# Interface swaps in a nanobody against a YafO family toxin

The target was a type II toxin-antitoxin system YafO family toxin from Pseudomonas.

Target sequence: MLPPYFGREAAYVRPQAAINAGLMHIHIAIPPTVFPEHRPQYDRTCPMGDPNGDAALVYTQGLYEEDRYSLIALLHPDAHARARRREIMDYLARVASRFRDKY

Starting nanobody, numbered sequentially along the chain: QVQLVESGGGLAQAGGSLRLSCAASGRTFSIRYMAWFRQPPGKEREFVAAGGRKMVRTYYADSVKGRFTISRDNAKNTVYLQMNSLKPEDTAVYYCAAAENPAYYQSELYDYWGQGTQVTVSS

All structures and binding effects described here were computed, and none was measured.

## 1. Tyr59Ser and Pro102Ala

Swapping Tyr59Ser in the binder's CDR2 and Pro102Ala in CDR3 weakened the modelled interaction, so the starting design remained the reference. Pro102 had rested against target Gly22 and Met24, whereas alanine only grazed Ala11, Met24 and Gln61. Ser59 gave up a faint contact with target Glu9, and CDR2 lost packing against target Glu66 and Asp67. The smaller side chains probably filled the interface less well, though their effects could not be separated.

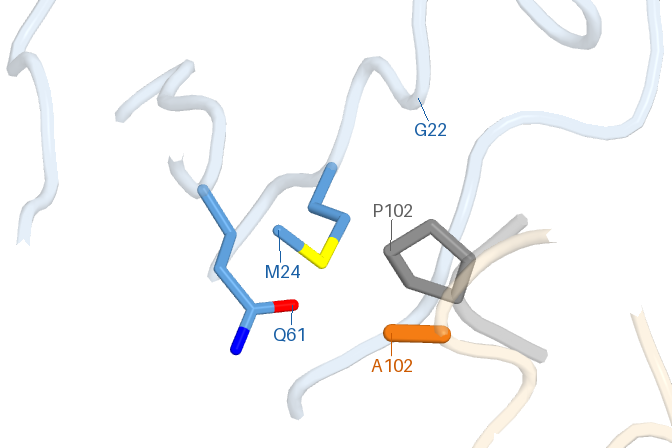
Pro102Ala beside target Gly22, Met24 and Gln61, with the old side chain gray, the new one orange and the target residues blue. Each close-up shows one of several predicted models, with close polar atoms joined by dashes; the discussion ignores those that don't recur across predictions.

## 2. Tyr104Lys

The CDR3 swap Tyr104Lys ranked far lower than the reference. Tyrosine had lain against target Glu9, Ala10 and Met24 and hydrogen-bonded to the target's own Tyr59. With lysine, the binder could not be placed with confidence. A charged tip may have been costly to bury on this partly nonpolar patch, even with Glu9 nearby.

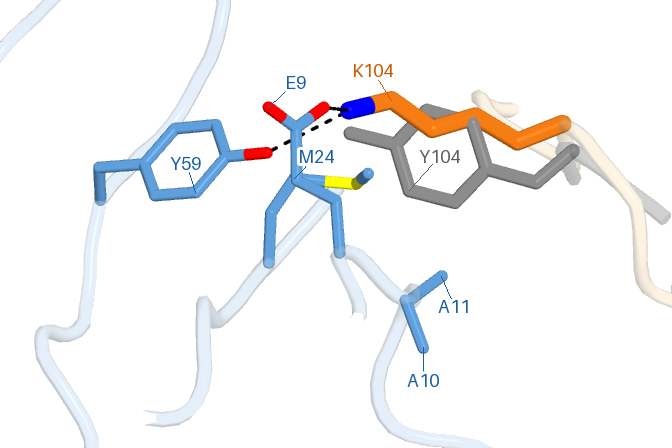
Tyr104Lys with target Glu9, Ala10, Ala11, Met24 and Tyr59.

## 3. Asn101Leu

Asn101Leu, also in CDR3, was predicted to impair binding severely and was dropped. Asparagine had formed hydrogen bonds to target Arg100 and the backbone of target Ile19. Leucine is similar in size, but its side chain cannot make such bonds, which may explain why no reliable complex emerged.

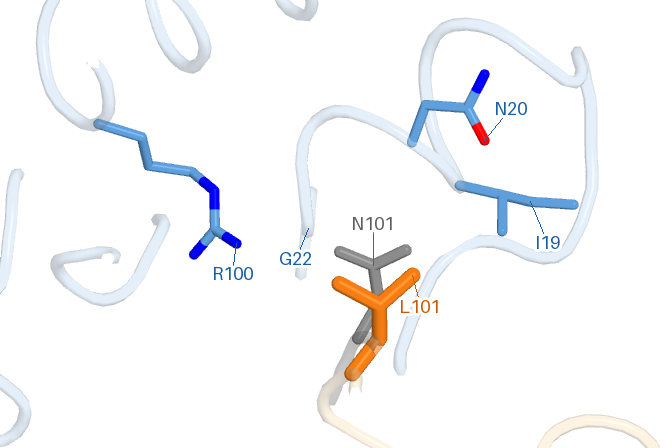
Asn101Leu near target Ile19, Asn20, Gly22 and Arg100.

## 4. Arg57Trp and Tyr105Phe

With Arg57Trp in CDR2 and Tyr105Phe in CDR3, the design came out ahead in the prediction and became the reference. Position 57 traded a salt bridge to target Glu9 for packing against Gln61 and a backbone hydrogen bond to Glu66. Phe105 lost tyrosine's hydrogen bonds to target Arg8 and the Glu9 backbone, but still lay against Arg8 and now met Ala10.

New hydrogen bonds also joined binder Tyr33 to target Gln61, binder Lys54 to the target Tyr64 backbone, and the binder Val56 backbone to target Glu66. Better seating of CDR2 may have outweighed the lost polar contacts, although neither swap was tested alone.

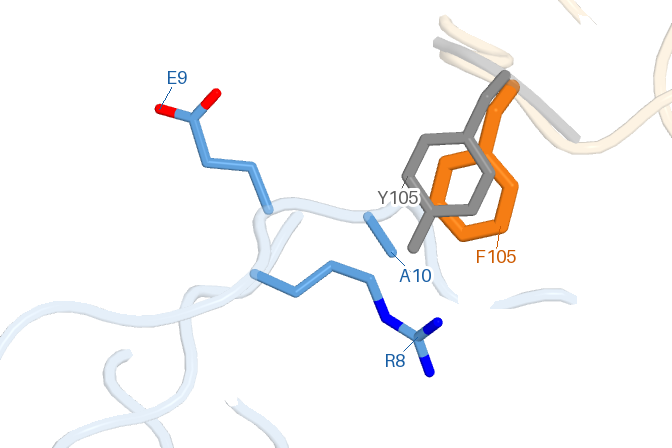
Tyr105Phe beside target Arg8, Glu9 and Ala10.

## 5. Tyr59Asp

The modelled interaction became much weaker with Tyr59Asp in CDR2, and the reference stood. The binder's tyrosine had only brushed target Glu9, so there was little direct contact to lose, yet the variant had no dependable placement. Repulsion between aspartate and that glutamate was a plausible cause.

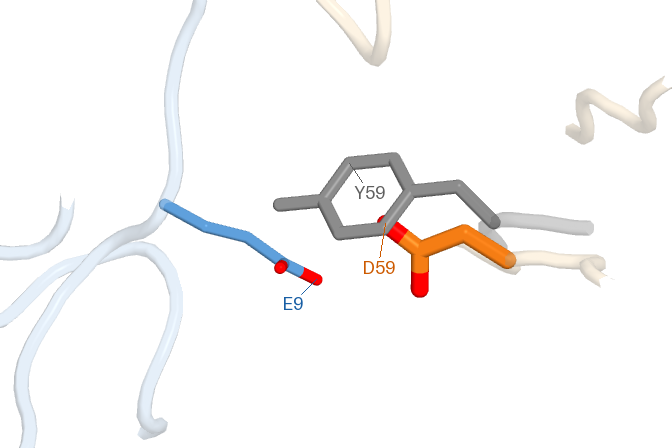
The binder swap Tyr59Asp with target Glu9.

## 6. Val56Lys

Val56Lys in CDR2 was predicted to improve binding and was carried into the reference. Lysine preserved valine's backbone hydrogen bond to target Glu66 and its packing against Glu66 and Asp67, while adding a salt bridge to Asp67. The gain probably came from bringing a positive charge to this acidic loop without sacrificing the existing fit.

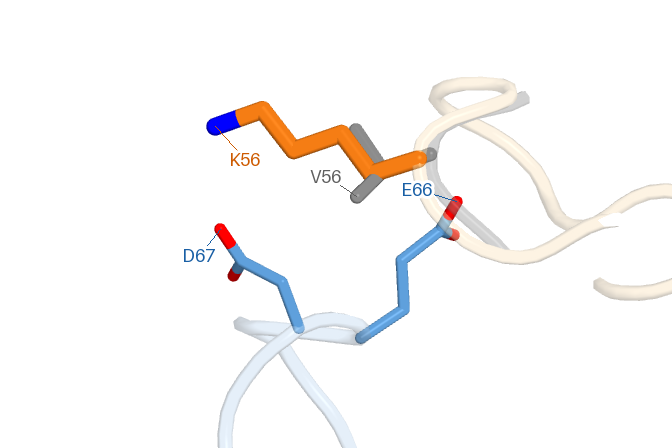
Val56Lys next to target Glu66 and Asp67.

## 7. Ile31Thr, Tyr59Lys and Tyr104Ile

A design combining Ile31Thr in CDR1, Tyr59Lys in CDR2 and Tyr104Ile in CDR3 ranked higher, and all three swaps entered the reference. Position 31 had no lasting target contact before or after. Lys59 replaced glancing contacts with packing and a salt bridge to target Glu9. Ile104 stayed against target Glu9 and Met24, but gave up Ala10, Ala11 and the hydrogen bond to target Tyr59.

Elsewhere, binder Asn101 regained a hydrogen bond to target Arg100 and binder Pro102 met target Gln61, while binder Arg32 lost its bond to the target Leu63 backbone. No swap could be credited alone, but charge pairing at 59 fitted the opposite result with aspartate. Position 104 apparently tolerated a nonpolar replacement better than a charged one.

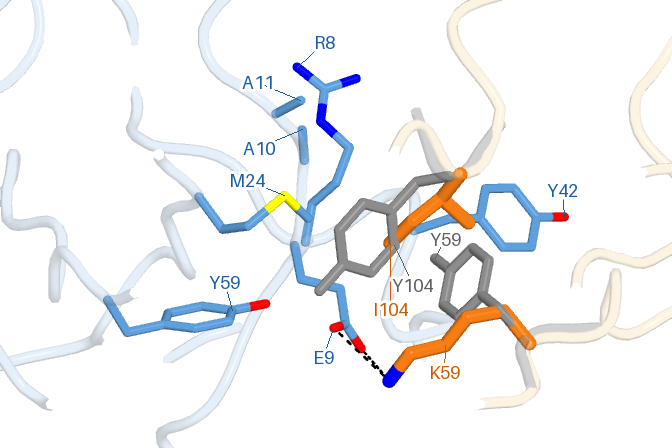
Tyr104Ile and Tyr59Lys among target residues including Glu9, Met24 and the target's Tyr59.

## 8. Tyr33Leu and Phe105Met

Together, Tyr33Leu in CDR1 and Phe105Met in CDR3 came out far behind in the prediction and were discarded. Tyr33 had both touched and hydrogen-bonded to target Gln61, while Phe105 had covered target Arg8 and Ala10. The variant's position on the target was uncertain. Both replacements are hydrophobic but lack a flat ring, and leucine also lacks a hydroxyl, so either might have been responsible.

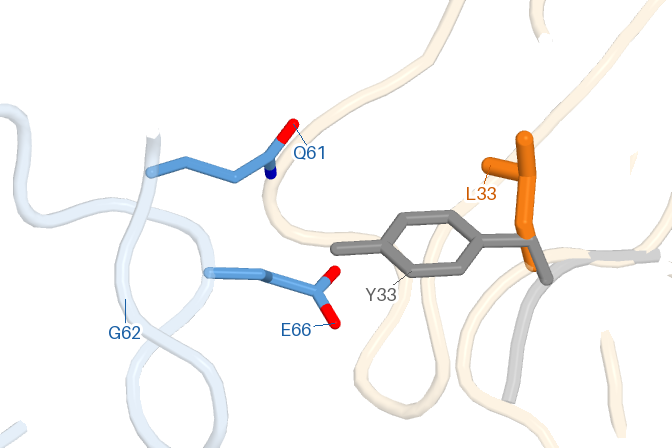
Tyr33Leu laid onto the earlier design's pose, with target Gln61, Gly62 and Glu66.

## 9. Phe29Asp

Phe29Asp in CDR1 left the modelled interaction about the same, and the reference kept phenylalanine. Neither residue made a persistent contact with the target, which probably explained why so large a chemical change mattered so little.

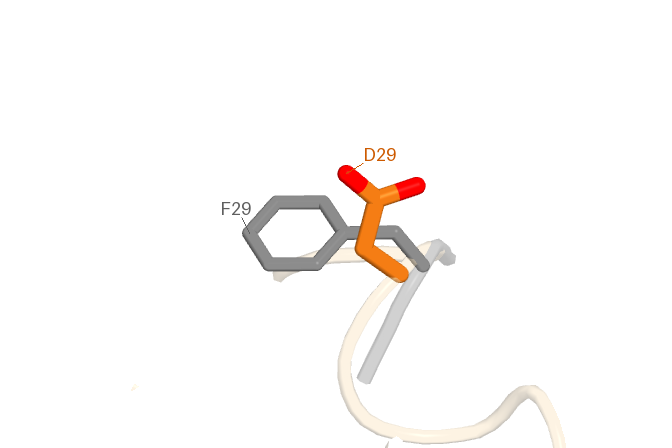
Phe29Asp, with no target residue close enough to be drawn.

## 10. Asn101Ser and Leu109Ala

The CDR3 swaps Asn101Ser and Leu109Ala greatly weakened the modelled interaction, and neither was kept. Serine held the hydrogen bond to the target Ile19 backbone and lay against that residue, but lost Asn20, Gly22 and the bond to Arg100. Leu109 had nestled against target Val13 and Ile19, whereas alanine scarcely reached Val13.

Binder Pro102 also parted from target Gln61, and binder Phe105 from target Arg8 and Ala10. Shortening one or both side chains seemed to have loosened the wider loop.

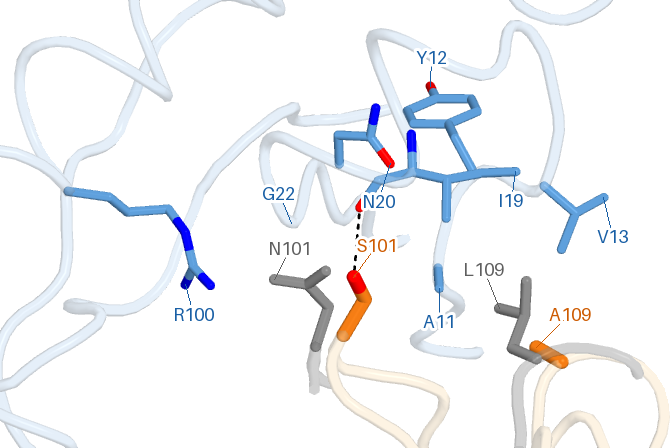
Asn101Ser and Leu109Ala with target residues including Val13, Ile19, Asn20 and Arg100.

## 11. Gly52Leu and Leu109Asp

Pairing Gly52Leu in CDR2 with Leu109Asp in CDR3 gave a design that ranked far below the reference. Gly52 had only skimmed target Glu66, and Leu109 had covered target Val13 and Ile19. No trustworthy arrangement was found for the variant. Aspartate would be expected to suit that hydrophobic patch poorly, though leucine at 52 might also have disturbed CDR2.

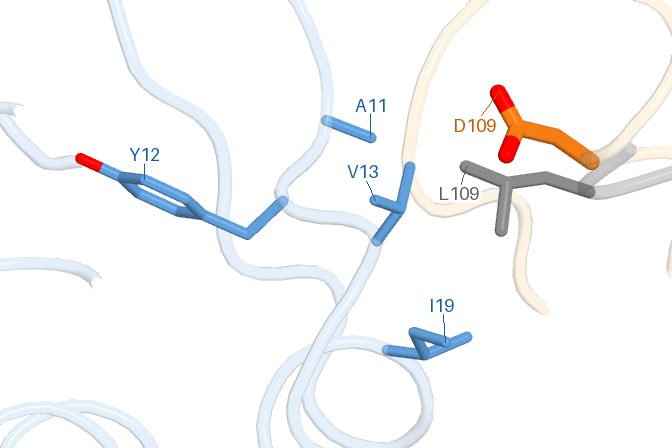
Leu109Asp overlaid on the earlier design's pose, near target Ala11, Tyr12, Val13 and Ile19.

## 12. Gly52Asn

On its own, Gly52Asn was predicted to impair binding greatly, so glycine stayed. Asparagine made fuller contact with target Glu66, but binder Met55 and Trp57 lost their backbone hydrogen bonds to that residue, and binder Lys56 lost its packing against target Asp67. The added side chain may have shifted CDR2, gaining a local contact at its neighbours' expense.

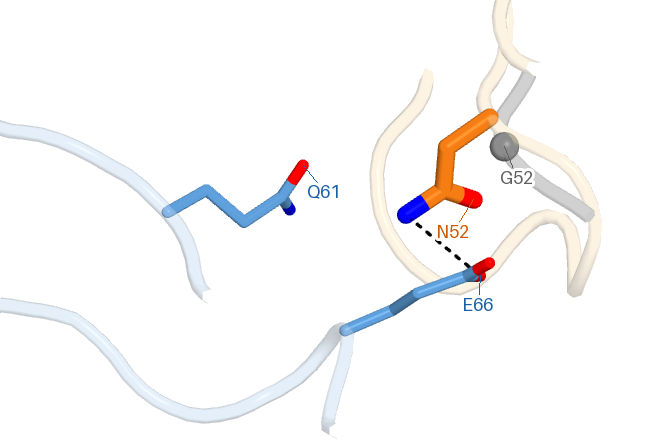
Gly52Asn beside target Gln61 and Glu66.

## 13. Tyr33Leu and Lys56Arg

The design carrying Tyr33Leu in CDR1 and Lys56Arg in CDR2 fell far behind the reference in the prediction. Its geometry was too uncertain to assign contacts. Arginine retained the charge that Lys56 had offered target Asp67, whereas leucine could not reproduce Tyr33's hydrogen bond to target Gln61. Suspicion therefore fell on Tyr33Leu, shared with design 8, although that swap was never isolated.

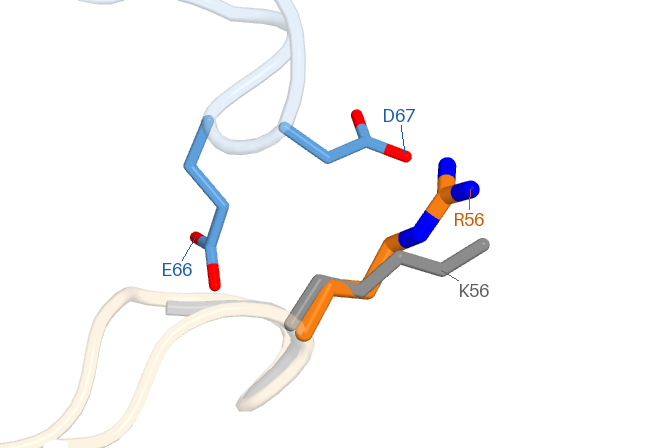
Lys56Arg laid onto the earlier design's pose, with target Glu66 and Asp67.

## 14. Lys56His, Ile104Asn and Gln106Leu

Lys56His in CDR2, with Ile104Asn and Gln106Leu in CDR3, made the modelled interaction far weaker, and none was retained. No convincing complex was predicted, and each swap had a possible cost. Mostly neutral histidine would pair less well with target Asp67, and asparagine would put a polar group by target Met24. Leucine replaced a glutamine that had lain along target Ala10 and Ala11 and hydrogen-bonded to the Ala11 backbone.

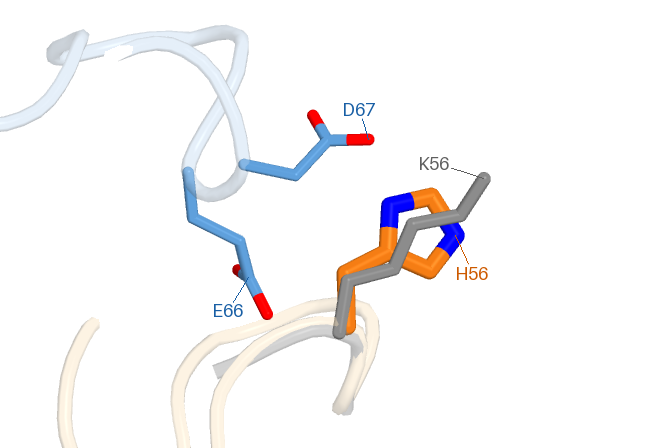
Lys56His superimposed on the earlier design's pose, beside target Glu66 and Asp67.

## 15. Glu108Leu

With Glu108Leu in CDR3, the design ranked much lower than the reference. Glutamate had made only a marginal contact with target Val13, which might seem a natural partner for leucine, yet the variant could not be positioned reliably. The contacts did not explain this result.

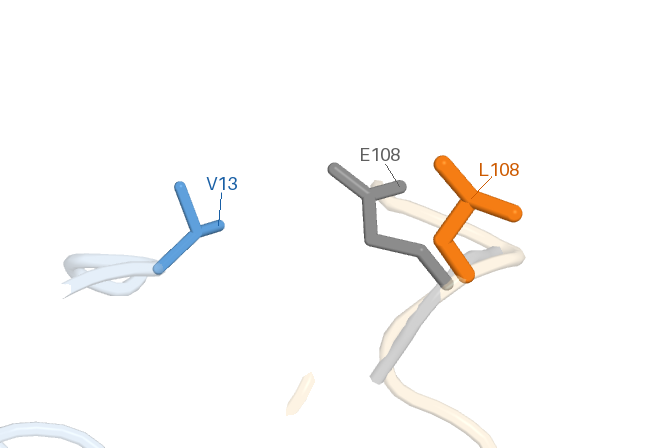
Glu108Leu laid onto the earlier design's pose, near target Val13.

## 16. Gly52Arg, Lys56Val and Trp57Arg

The CDR2 swaps Gly52Arg, Lys56Val and Trp57Arg came out behind in the prediction, leaving the reference unchanged. Arg52 formed a salt bridge to target Glu66 and hydrogen bonds to Gln61 and the Gly62 and Leu63 backbones, but sat near the like charge of target Arg100. Val56 had no stable contact. Arg57 left target Gln61 and Glu66 for a salt bridge to Glu9, along with packing and a hydrogen bond to Tyr69.

Binder Lys54 exchanged its bond to the target Tyr64 backbone for a salt bridge to Asp67. Binder Tyr33 lost packing against target Gln61, and binder Met55 its backbone bond to Glu66. The new charge pairs apparently did not repay the loss of the earlier fit.

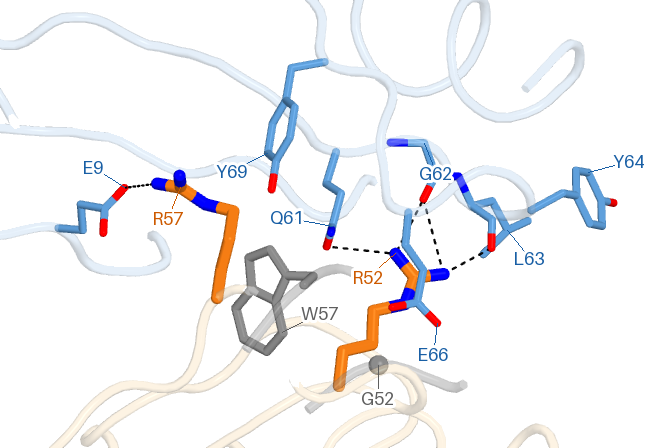
Gly52Arg and Trp57Arg among target residues including Glu9, Gln61, Glu66 and Tyr69.

## 17. Arg53His

Arg53His in CDR2 ranked about level with the reference and was not adopted. Both residues hydrogen-bonded to target Glu66 through their backbone, which probably made the side chain's identity less important. Binder Lys59 lost its packing against target Glu9 at no evident net cost.

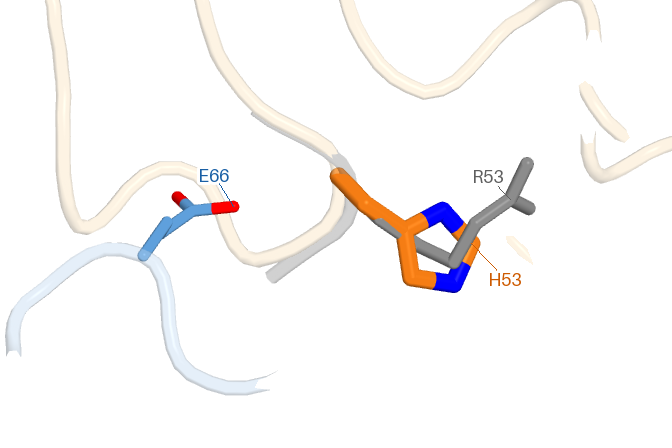
Arg53His with target Glu66.

## 18. Arg32Glu, Arg53Glu and Asn101Arg

Combining Arg32Glu in CDR1, Arg53Glu in CDR2 and Asn101Arg in CDR3 was predicted to impair binding sharply, and the reference held. Arg32 had leaned on target Leu63 close to target Arg100, so glutamate might have relieved a repulsion. However, Glu53 would bring negative charge toward target Glu66, and Arg101 would put positive charge where asparagine had bonded to target Arg100. With no well-defined complex and simultaneous swaps, these explanations remained tentative.

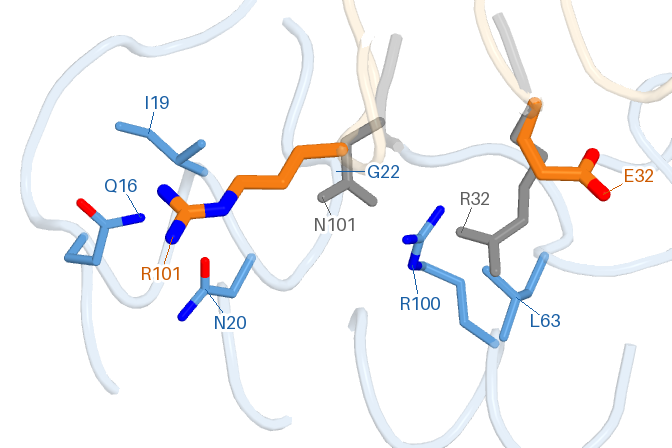
Asn101Arg and Arg32Glu overlaid on the earlier design's pose, with target residues including Ile19, Leu63 and Arg100.

## The final design and what the predictions favored

Design 7 was the best overall, carrying Ile31Thr, Val56Lys, Arg57Trp, Tyr59Lys, Tyr104Ile and Tyr105Phe. It ranked far higher than the start, and its interface was predicted with moderate confidence.

Final sequence: QVQLVESGGGLAQAGGSLRLSCAASGRTFSTRYMAWFRQPPGKEREFVAAGGRKMKWTKYADSVKGRFTISRDNAKNTVYLQMNSLKPEDTAVYYCAAAENPAIFQSELYDYWGQGTQVTVSS

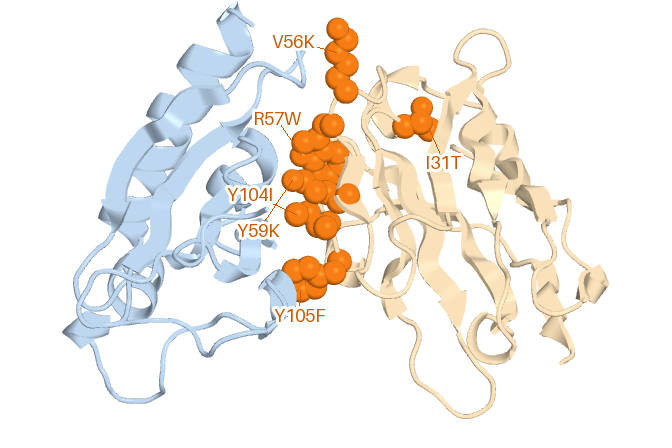
The whole final complex, with the target pale blue, the binder pale orange and side chains that differ from the start as orange spheres.

The predictions favored a CDR2 whose backbone, from 53 to 57, hydrogen-bonded to target Glu66, with lysines at 56 and 59 facing target Asp67 and Glu9. Of the retained swaps, only Val56Lys showed its predicted benefit in isolation. The favored arrangement also kept glycine at 52 and set binder Tyr33 and Trp57, aromatic residues able to hydrogen-bond, against target Gln61.

In CDR3, the predictions favored nonpolar side chains interspersed with amides. Binder Pro102 and Ile104 met target Met24, Phe105 met target Arg8 and Ala10, and Leu109 covered target Val13 and Ile19. Binder Asn101 and Gln106 bonded to the target backbone, with Asn101 also reaching target Arg100.

The swaps most clearly to avoid, each predicted to be damaging alone, were asparagine at binder position 52, aspartate at 59, leucine at 101 or 108, and lysine at 104. Combined swaps argued less directly against removing the rings at 33 and 105, or making 109 small or charged.